# Remodelling a minibinder on a DUF4376 domain-containing protein, residue by residue

The surface that the binder covers is mostly helical, with a short loop at one edge. Greasy side chains, mainly leucines, form its middle, and polar and acidic side chains lie among and around them. The target is a DUF4376 domain-containing protein from Pseudomonadaceae. The binder is a minibinder of 66 residues whose second and third helices and C-terminal tail face that surface. Every structure below, and every gain, loss or lack of change, is a computational estimate and not a measurement.

Target sequence: MYATWNETDQRWAFGIKGPGYVEITVNTHSALFAAQASGKGIARGDDGYPCIGEAVKLSINEHHALRTLQINQQCEAAVTGGFWSTALGRSYEYSSQMDDQLNLTGVILAGLDSLYACRDEQGLKEFRPHTAQEIRQVGDDFTAFKLQLLQKANRLKQLLDQALVAGDRAALESVTWEVEP

Starting binder sequence: SAEEIEKLNFDVEGMSKKELKRLIKRLLRLLEDASEEDKPVLERKAVEVLKYMQSKGYSYGSDFFQ

Computed backbone of the complex, before any changes:
């Protein structure tokens, strides 16, 4: 197996006899390709032979796509992580997993007084009496909570888009869910 | 660790859409807590999975790589 270094492209060409080629074993070639498949680069060693190099840096477009997905996933985790409401006159925590959101919507639509589960500040979960109006208030509090998180995610994604357009990798890397501008 | 991450040798070929979605979610979760040393390997693996899903016509959400 032959390997030729291309000075212009700063990369190896395999299988052809180019100017200044070196010969490598099939086993060496397989190891280099396996490393490349796992995200490593193929560098030029001090002996002039191809070797396993550093992890290949993502393009700015690839990085932007990953960051966008990370923000979306973090937003989903926050939306489904529970929320607080004072609908009962004091703070209680309500579960907000997808099935909890469906249940809350169903109880609101029923328009009846209901026992509804919530947790006090000590984490004690009980089914507590709610009027139809109090259940609706819990729903409004969830809607406001979710809207704030969606707006945060949108603002952070706009910062990612601005960094991409500017070609500013450092700006793109500085956008995190935890750091709100 | 970088060593443990590089030992995440998995073959995406033959994985179902559901398995691939689960895998990408796991990789994104690992990236949240990854050291600066581990991030490039995890990012490359995540992009590899996403590009494979796109090549099979699978969408993961409505928006990535489109």
């Amino acid at each position: 197996m032959y390997a030729t270094w291309n000075e212009t492209d700063q990369r190896w060409a395999f299988g052809i006899k180019g100017p200044g080629y070196v010969e490598i074993t099939v086993n060496t070639h397989s190891a280099l390709f396996a490393a490349q498949a796992s995200g490593k680069g193929i560098a030029r060693g001090d002996d002039g032979y191809p070797c396993i190099g550093e992890a290949v840096k993502l393009s700015i477009n690839e990085h932007h796509a990953l960051r966008t997905l990370q923000i979306n996933q973090q937003c989903e985790a926050a939306v489904t992580g529970g929320f607080w409401s004072t609908a009962l006159g004091r703070s209680y925590e309500y579960s907000s997993q997808m099935d909890d959101q469906l249940n809350l919507t169903g109880v609101i639509l029923a328009g009846l007084d209901s026992l509804y589960a919530c947790r006090d500040e000590q984490g004690l979960k009980e089914f507590r009496p709610h009027t139809a109006q109090e259940i609706r208030q819990v729903g409004d509090d969830f809607t406001a909570f979710k809207l704030q998180l969606l707006q945060k995610a949108n603002r952070l994604k706009q910062l990612l888009d601005q960094a991409l357009v500017a070609g500013d990798r450092a700006a793109l890397e500085s956008v995190t869910w935890e750091v709100e501008p | 660790s970088a060593e443990e991450i590089e030992k995440l040798n998995f073959d995406v070929e033959g994985m179902s859409k559901k398995e691939l979605k689960r895998l990408i979610k796991r990789l994104l979760r690992l990236l949240e807590d990854a050291s600066e040393e581990d991030k490039p390997v995890l990012e490359r693996k995540a992009v590899e999975v996403l590009k494979y899903m796109q090549s099979k016509g699978y969408s993961y959400g409505s928006d990535f790589f489109q």

On the target, the helical part of the site includes Glu62, Leu66, Leu69, Asn72, Gln73, Glu76 and Leu150, and the loop part includes Gly39, Val56 and Leu58. In the starting model, binder Leu28 on helix 2 covers target Leu69 and Gln73, while the backbone of binder Lys25 hydrogen bonds to Gln73. On helix 3, binder Glu43 and Val47 reach target Leu58, and binder Arg44 and Lys51 form salt bridges with target Glu62. Binder Tyr60, Phe64 and Phe65 add aromatic contacts from the tail.

Each round below starts from the best design so far. Try to answer each question before reading on.

1. Round 1. Binder Ser62 and Asp63 sit side by side in the C-terminal tail. What happens with the paired mutations S62P and D63P?
Prediction: the double mutant is expected to be a stronger binder, and it becomes the best design so far. Neither original side chain holds a steady contact with the target. In the new model Pro62 rests on target Asn72 and Pro63 grazes it, while binder Lys25 gains a salt bridge with target Glu76. Exchanging two polar side chains for nonpolar ones may help the tail settle on the surface, but the pair was tested together, so neither proline can claim the credit.

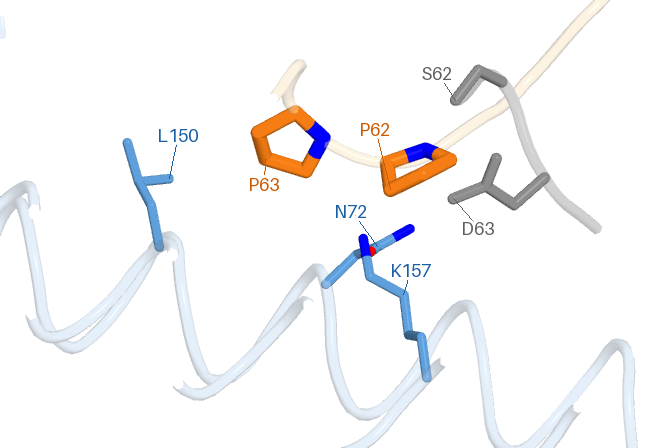
S62P and D63P in the binder tail, with the old side chains in gray, the new ones in orange and target residues Asn72, Leu150 and Lys157 in blue. In every panel, a dashed line is a polar contact in that particular model; a bond that most other predictions lack is treated as absent in the text.

2. Round 2. Binder Arg44, on helix 3, faces the target's loop. Does it matter if its long, charged side chain becomes a greasy one, R44L?
Prediction: the mutation is neutral, and the best design so far stays in place. Arg44 lies against target Gly39; Leu44 keeps that contact and adds Val56 and Leu58. Elsewhere, binder Phe64 gains target Leu150, but the salt bridge from binder Lys25 to target Glu76 disappears. A plausible reading is that the new nonpolar contact roughly offsets what is lost with the charge.

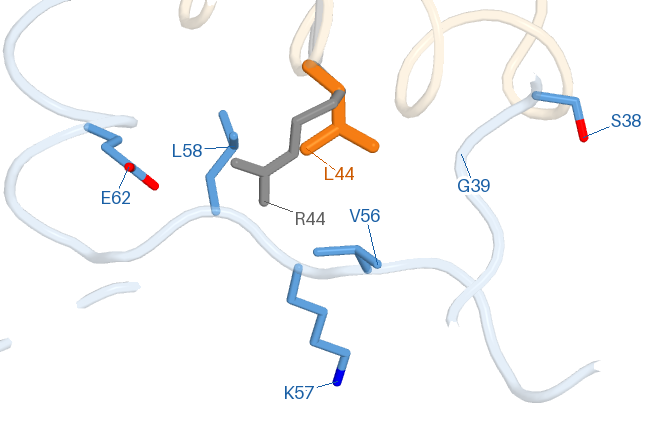
R44L on binder helix 3, near target residues Ser38, Gly39, Val56, Lys57, Leu58 and Glu62.

3. Round 3. Binder Arg29 lies on helix 2, at the margin of the interface. What does R29L do?
Prediction: binding is expected to be about the same, so the mutation is not carried forward. Arginine makes only slight contact with target Gln73, and so does leucine. With so little touching the target either way, a change of charge here probably has little to act on.

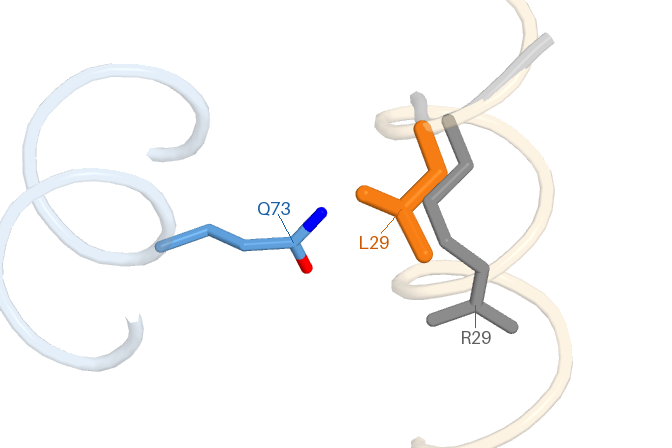
R29L on binder helix 2, near target residue Gln73.

4. Round 4. Binder Phe64 is in the tail, just after the two prolines. How does the design respond when this aromatic ring gives way to a smaller aliphatic side chain, F64L?
Prediction: predicted affinity increases, and F64L joins the best design so far. Phe64 has no lasting contact in the preceding model, whereas Leu64 lies against target Glu62. Binder Ala46 and Val47 both gain contact with target Leu66, though binder Leu31 loses its own contact there. The smaller side chain may fit this edge of the site more easily than the bulky ring.

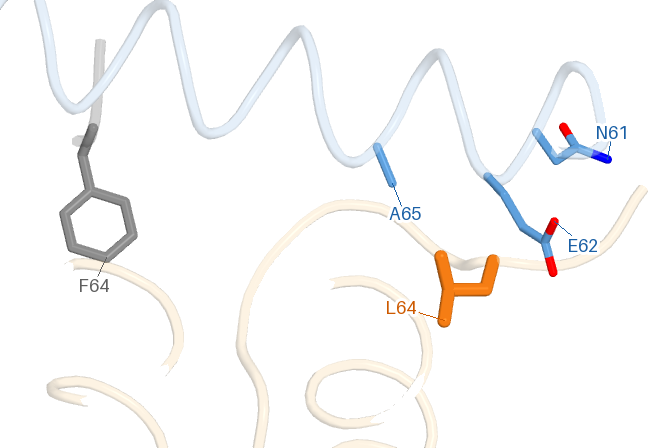
F64L in the binder tail, near target residues Asn61, Glu62 and Ala65.

5. Round 5. Binder Leu31 is on helix 2. Is its exact shape important, or will its isomer serve as well in L31I?
Prediction: no real change is expected, and leucine stays. Both side chains only brush target Gln70. Binder Ala46 loses its contact with target Leu66, without a visible cost overall. Leucine and isoleucine are equally greasy and alike in size, which probably explains the tie.

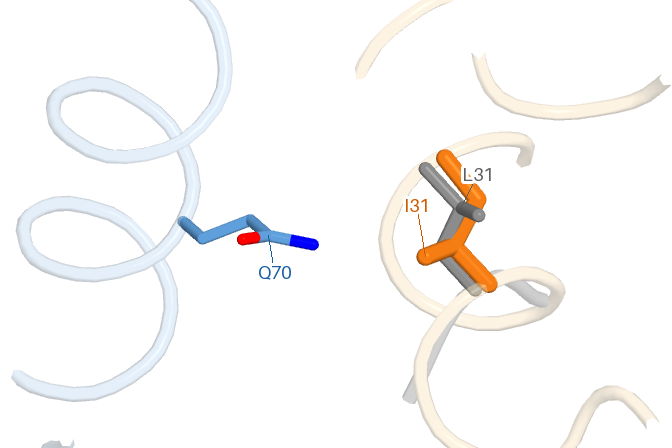
L31I on binder helix 2, near target residue Gln70.

6. Round 6. In the best design so far, binder Pro62 lies in the tail. Can another nonpolar residue, valine, replace it as P62V?
Prediction: the mutant is expected to be a weaker binder, so proline stays. Pro62 now sits against target His64, Ala65 and Thr68; Val62 gives up His64 and picks up Leu69. Binder Phe65 gains Glu62 and Ala65 on the target, but binder Leu64 loses Glu62 and binder Ala46 loses Leu66. Contacts are traded rather than simply lost, so they do not clearly explain the decline.

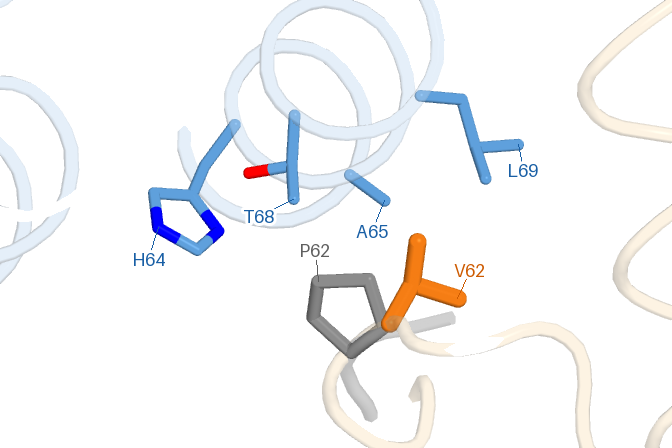
P62V in the binder tail, near target residues His64, Ala65, Thr68 and Leu69.

7. Round 7. Binder Glu43, on helix 3, is an acidic residue set against greasy target side chains. Would a greasy residue suit the place better, as in E43V?
Prediction: the mutation is strongly deleterious, and Glu43 is kept. Before the change, Glu43 lies against target Leu58 and Leu66. Afterwards the model gives no placement of the binder that can be trusted, so there are no new contacts to interpret. Valine is shorter and uncharged, and losing the negative charge may be what hurts, though the contacts reveal no charged partner for it.

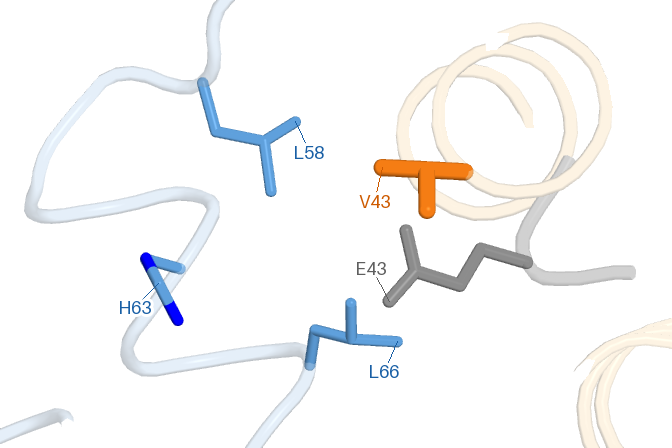
E43V on binder helix 3, near target residues Leu58, His63 and Leu66.

8. Round 8. Binder Leu28 is at the centre of helix 2's contact with the target. What follows from trimming it to a very small side chain, L28A?
Prediction: predicted binding is weaker, and the leucine remains. Leu28 covers target Leu69, Gln70 and Gln73; Ala28 still meets Leu69 and Gln73 but no longer Gln70. The binder shifts, and the backbone hydrogen bond from binder Lys25 to target Gln73 is lost. New contacts from binder Ile24, Arg44 and Leu50 do not make up the difference. The smaller side chain probably leaves this part of the surface less well covered.

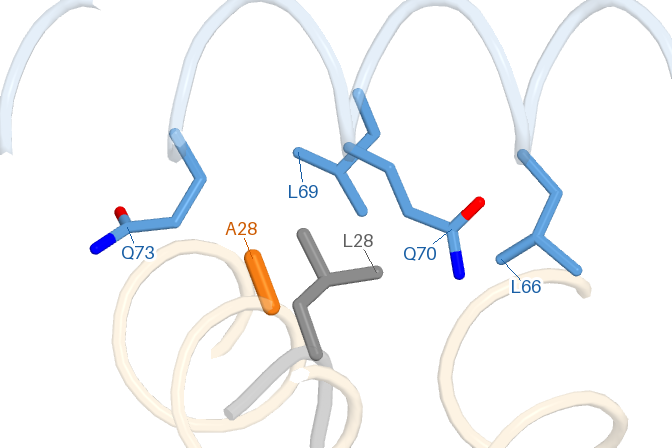
L28A on binder helix 2, near target residues Leu66, Leu69, Gln70 and Gln73.

9. Round 9. Two tail positions change at once: P62A makes one side chain smaller, and L64Y makes the other larger and aromatic. Where does that leave the design?
Prediction: the pair is deleterious, and both original residues stay. Pro62 gives up target His64, Ala65 and Thr68, and Leu64 gives up Glu62; neither replacement finds a lasting contact. The binder moves, and although the backbone of binder Gly61 gains a hydrogen bond to target Asn72, binder Ala46 and Val47 lose Leu66. The loss of tail contact is a likely cause, but the two mutations cannot be separated.

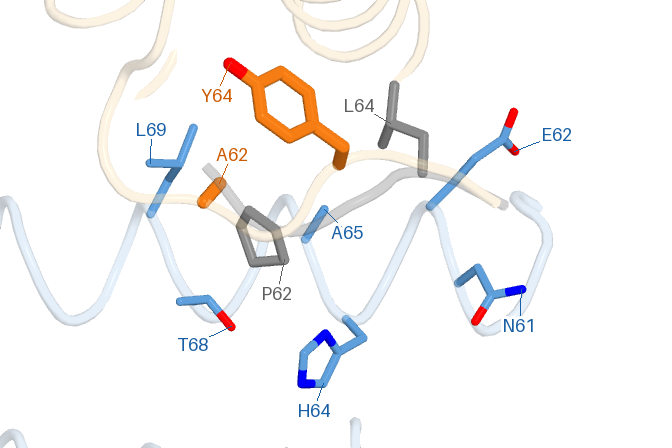
P62A and L64Y in the binder tail, near target residues Asn61, Glu62, His64, Ala65, Thr68 and Leu69.

10. Round 10. This time L28F puts an aromatic ring on helix 2, while L64M puts a longer, flexible side chain in the tail. Do the larger side chains help?
Prediction: the double mutant is expected to be a weaker binder, and neither change is kept. Phe28 keeps target Leu69, Gln70 and Gln73 and adds Leu66. Met64 exchanges Glu62 for Leu150. Yet the pose moves, the backbone of binder Lys25 lets go of target Gln73, and binder Pro62 loses His64 and Ala65. The bulkier ring may force some of this movement, but the pairing leaves the cause open.

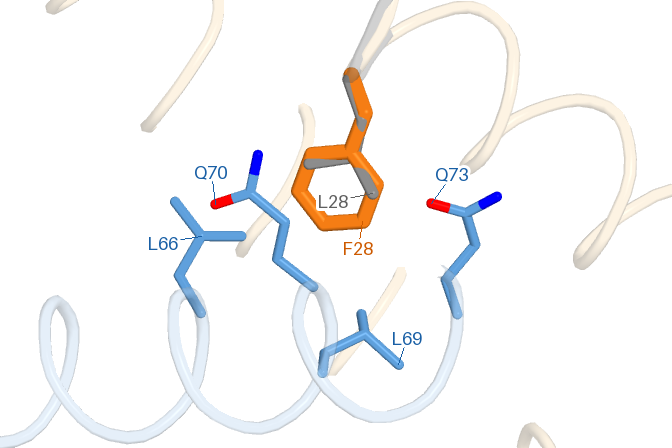
L28F on binder helix 2, near target residues Leu66, Leu69, Gln70 and Gln73.

11. Round 11. K25E reverses the charge at a helix 2 position, and P62L replaces the tail proline with a larger aliphatic residue. What is the combined effect?
Prediction: predicted affinity decreases, so Lys25 and Pro62 both stay. Glu25 loses the backbone hydrogen bond to target Gln73 and only grazes that residue. Leu62 makes slight contact with target Leu69 in place of Pro62's broader footing. After a shift in pose, binder Ala46, Val47 and Tyr60 also lose target contacts. A negative charge may be unwelcome near target Glu76, but the blame cannot be divided between the two mutations.

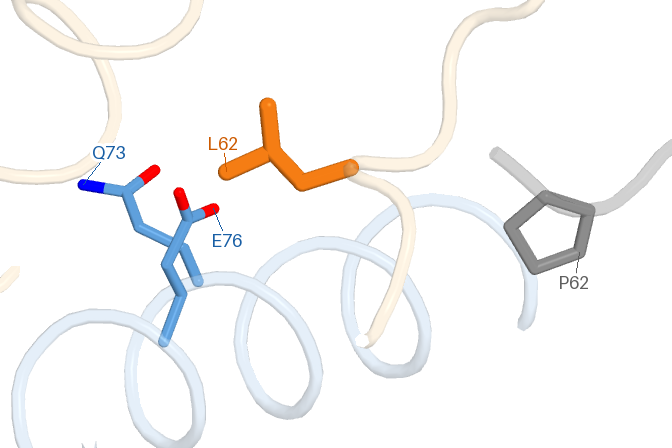
P62L in the binder tail, near target residues Gln73 and Glu76.

12. Round 12. Binder Lys25 changes alone, from a long charged side chain to an aromatic ring that is often uncharged, in K25H. Is lysine essential?
Prediction: the mutation is neutral, and lysine is retained. His25 keeps both the backbone hydrogen bond to target Gln73 and the side-chain contact with it. Because that hydrogen bond comes from the backbone, it may tolerate a different side chain.

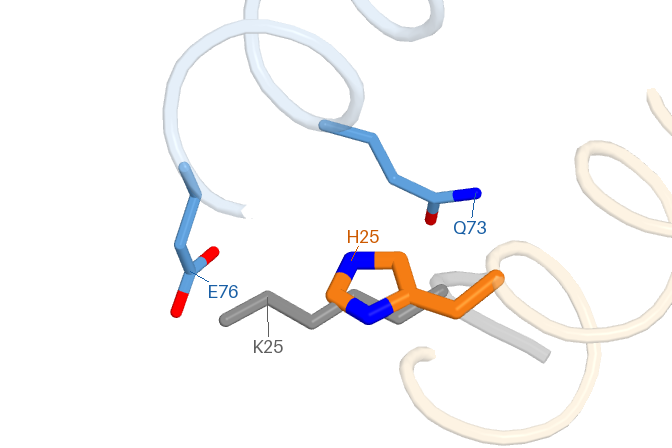
K25H on binder helix 2, near target residues Gln73 and Glu76.

13. Round 13. K25F and E43L replace two charged residues, one on each helix, with greasy ones. Does a more nonpolar interface gain from it?
Prediction: binding is expected to be far weaker, and the pair is dropped. Lys25 had its contacts with target Gln73, and Glu43 had Leu58 and Leu66, but no trustworthy arrangement emerges for the double mutant. The loss of charge at position 43 may again matter, as E43V alone was also very damaging; the share due to K25F is unknown.

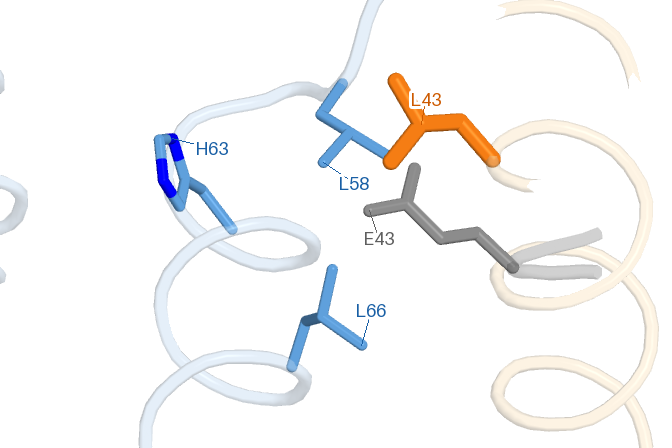
E43L on binder helix 3, near target residues Leu58, His63 and Leu66.

14. Round 14. R44M replaces a charged helix 3 residue with a nonpolar one, and F65M replaces an aromatic tail residue with a flexible one. How do they fare together?
Prediction: the double mutant is expected to bind less well, and both originals are kept. Arg44's side chain loses a hydrogen bond to the backbone of target Lys57 and a salt bridge with Glu62; Met44 touches Val56 instead. Met65 gains target Leu150, where Phe65 had only grazed Asn61. Lost charge may contribute, but R44L alone was neutral, so it is not a sufficient explanation.

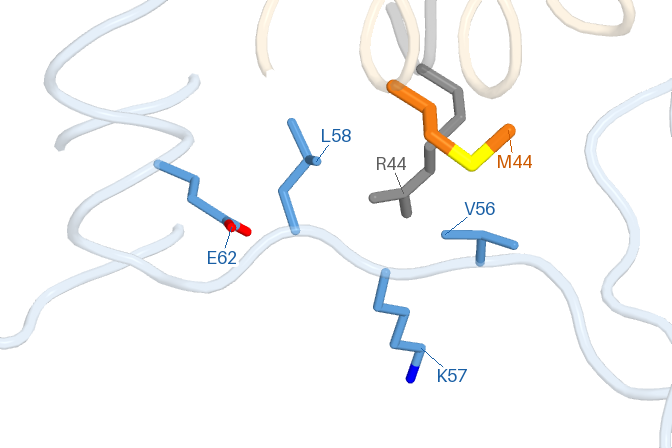
R44M on binder helix 3, near target residues Val56, Lys57, Leu58 and Glu62.

15. Round 15. E43Y brings a large aromatic ring to helix 3, and P62D brings a negative charge to the tail. Can the interface accept both?
Prediction: the pair is strongly deleterious, and the best design so far is unchanged. The earlier contacts of Glu43 with target Leu58 and Leu66, and of Pro62 with His64, Ala65 and Thr68, have no reliable counterpart in the new model. Every replacement tried at position 43 removes the negative charge, which may be the common problem, but P62D could also contribute here.

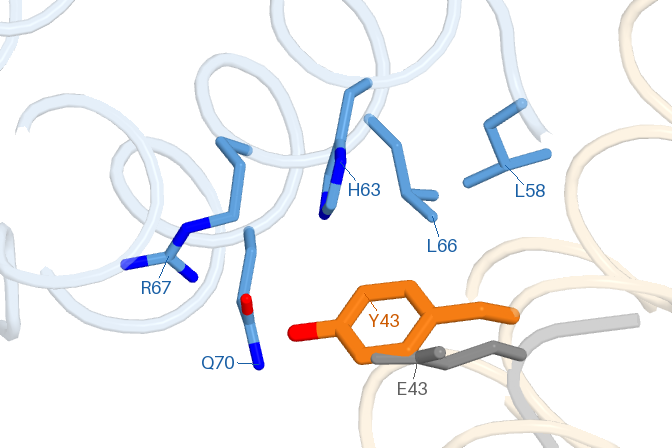
E43Y on binder helix 3, near target residues Leu58, His63, Leu66, Arg67 and Gln70.

16. Round 16. Binder Gln66 is the last residue of the chain. Does shortening this polar side chain, Q66T, have any effect?
Prediction: predicted binding is weaker, so glutamine stays. Gln66 only skims target Asn61, and Thr66 has no stable contact at all. The pose nevertheless shifts: binder Lys25 loses its backbone hydrogen bond to target Gln73, and Leu28 loses Gln70, while binder Tyr60 gains a hydrogen bond to Gln73. Such slight direct contact does not explain why the change is harmful.

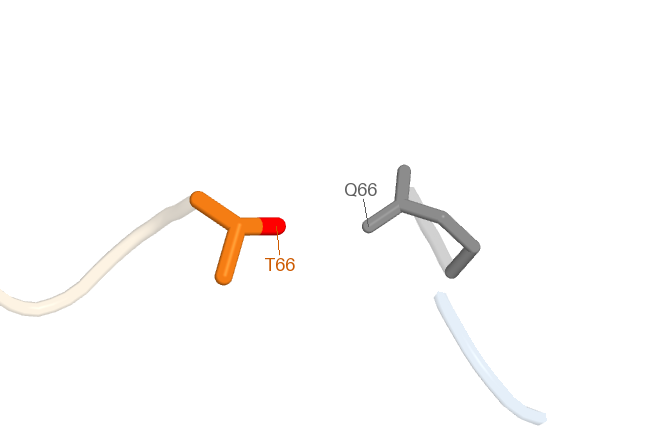
Q66T at the end of the binder chain, with no target residue close enough to be drawn.

17. Round 17. Binder Gly61, just before the two prolines, has no side chain. What does a small polar one add in G61N?
Prediction: the mutation is beneficial, and G61N enters the best design so far. Gly61 scarcely meets target Leu69, whereas Asn61 hydrogen bonds to target Asn72. The pose shifts, bringing binder Pro62 onto Asn72 and Glu76 and binder Leu31 onto Leu66. In exchange, binder Lys25 loses its contacts with Gln73, and Glu43 loses Leu58. The added polar group probably suits polar Asn72, and this seems to outweigh those losses.

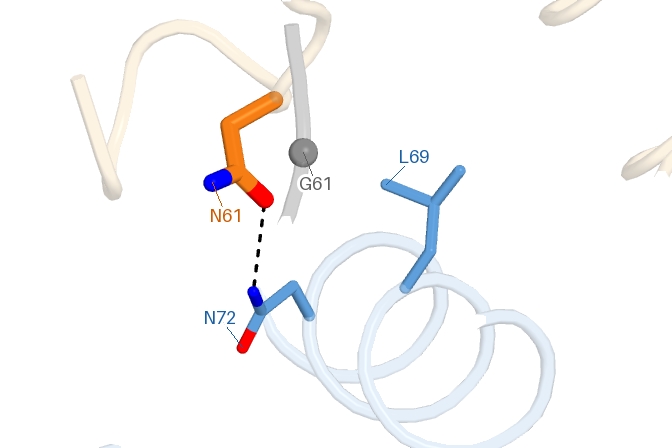
G61N in the binder tail, near target residues Leu69 and Asn72.

The best design overall is the one from Round 17. It carries G61N, S62P, D63P and F64L, and is predicted to bind far better than the starting design.

Final binder sequence: SAEEIEKLNFDVEGMSKKELKRLIKRLLRLLEDASEEDKPVLERKAVEVLKYMQSKGYSYNPPLFQ

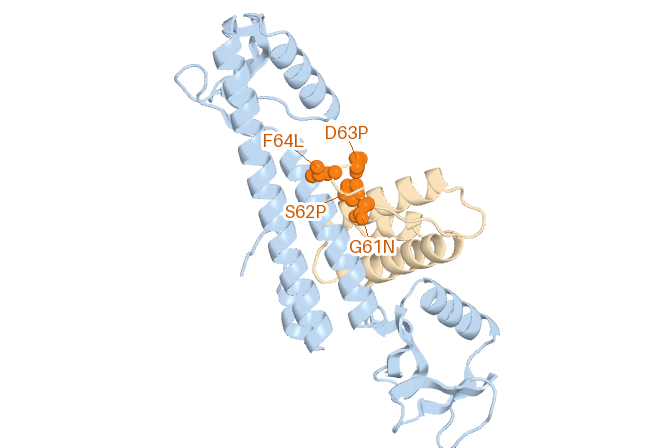
The whole final complex, with the target in pale blue, the binder in pale orange and the side chains that differ from the start as orange spheres.

What does this target want from a binder? The predictions favor a greasy centre framed by well-placed polar and charged residues. On helix 2, position 28 favors leucine: alanine is worse, and phenylalanine is worse when paired with L64M. Position 25 accepts lysine or histidine; glutamate and phenylalanine appear only in losing pairs, so their own effects remain uncertain.

On helix 3, keep Glu43. Valine alone is very damaging, and leucine and tyrosine fail badly in pairs. Position 44 is more forgiving, since leucine matches arginine. Binder Val47 and Leu50 cover target leucines in the final model, and Lys51 forms a salt bridge with target Glu62; these three were never varied, so their importance is inferred from contacts alone.

In the tail, the predictions favor asparagine at 61, beside target Asn72, and leucine at 64, which finally reaches target Glu76, Val79 and Leu150. Proline is favored at 62: valine alone is worse, and alanine, leucine and aspartate all occur in losing pairs. Pro63 was tested only alongside Pro62, so its own value is unknown. The main things to avoid are removing the charge at 43, shrinking Leu28, and assuming that a residue with little direct contact, such as Gln66, can be changed freely.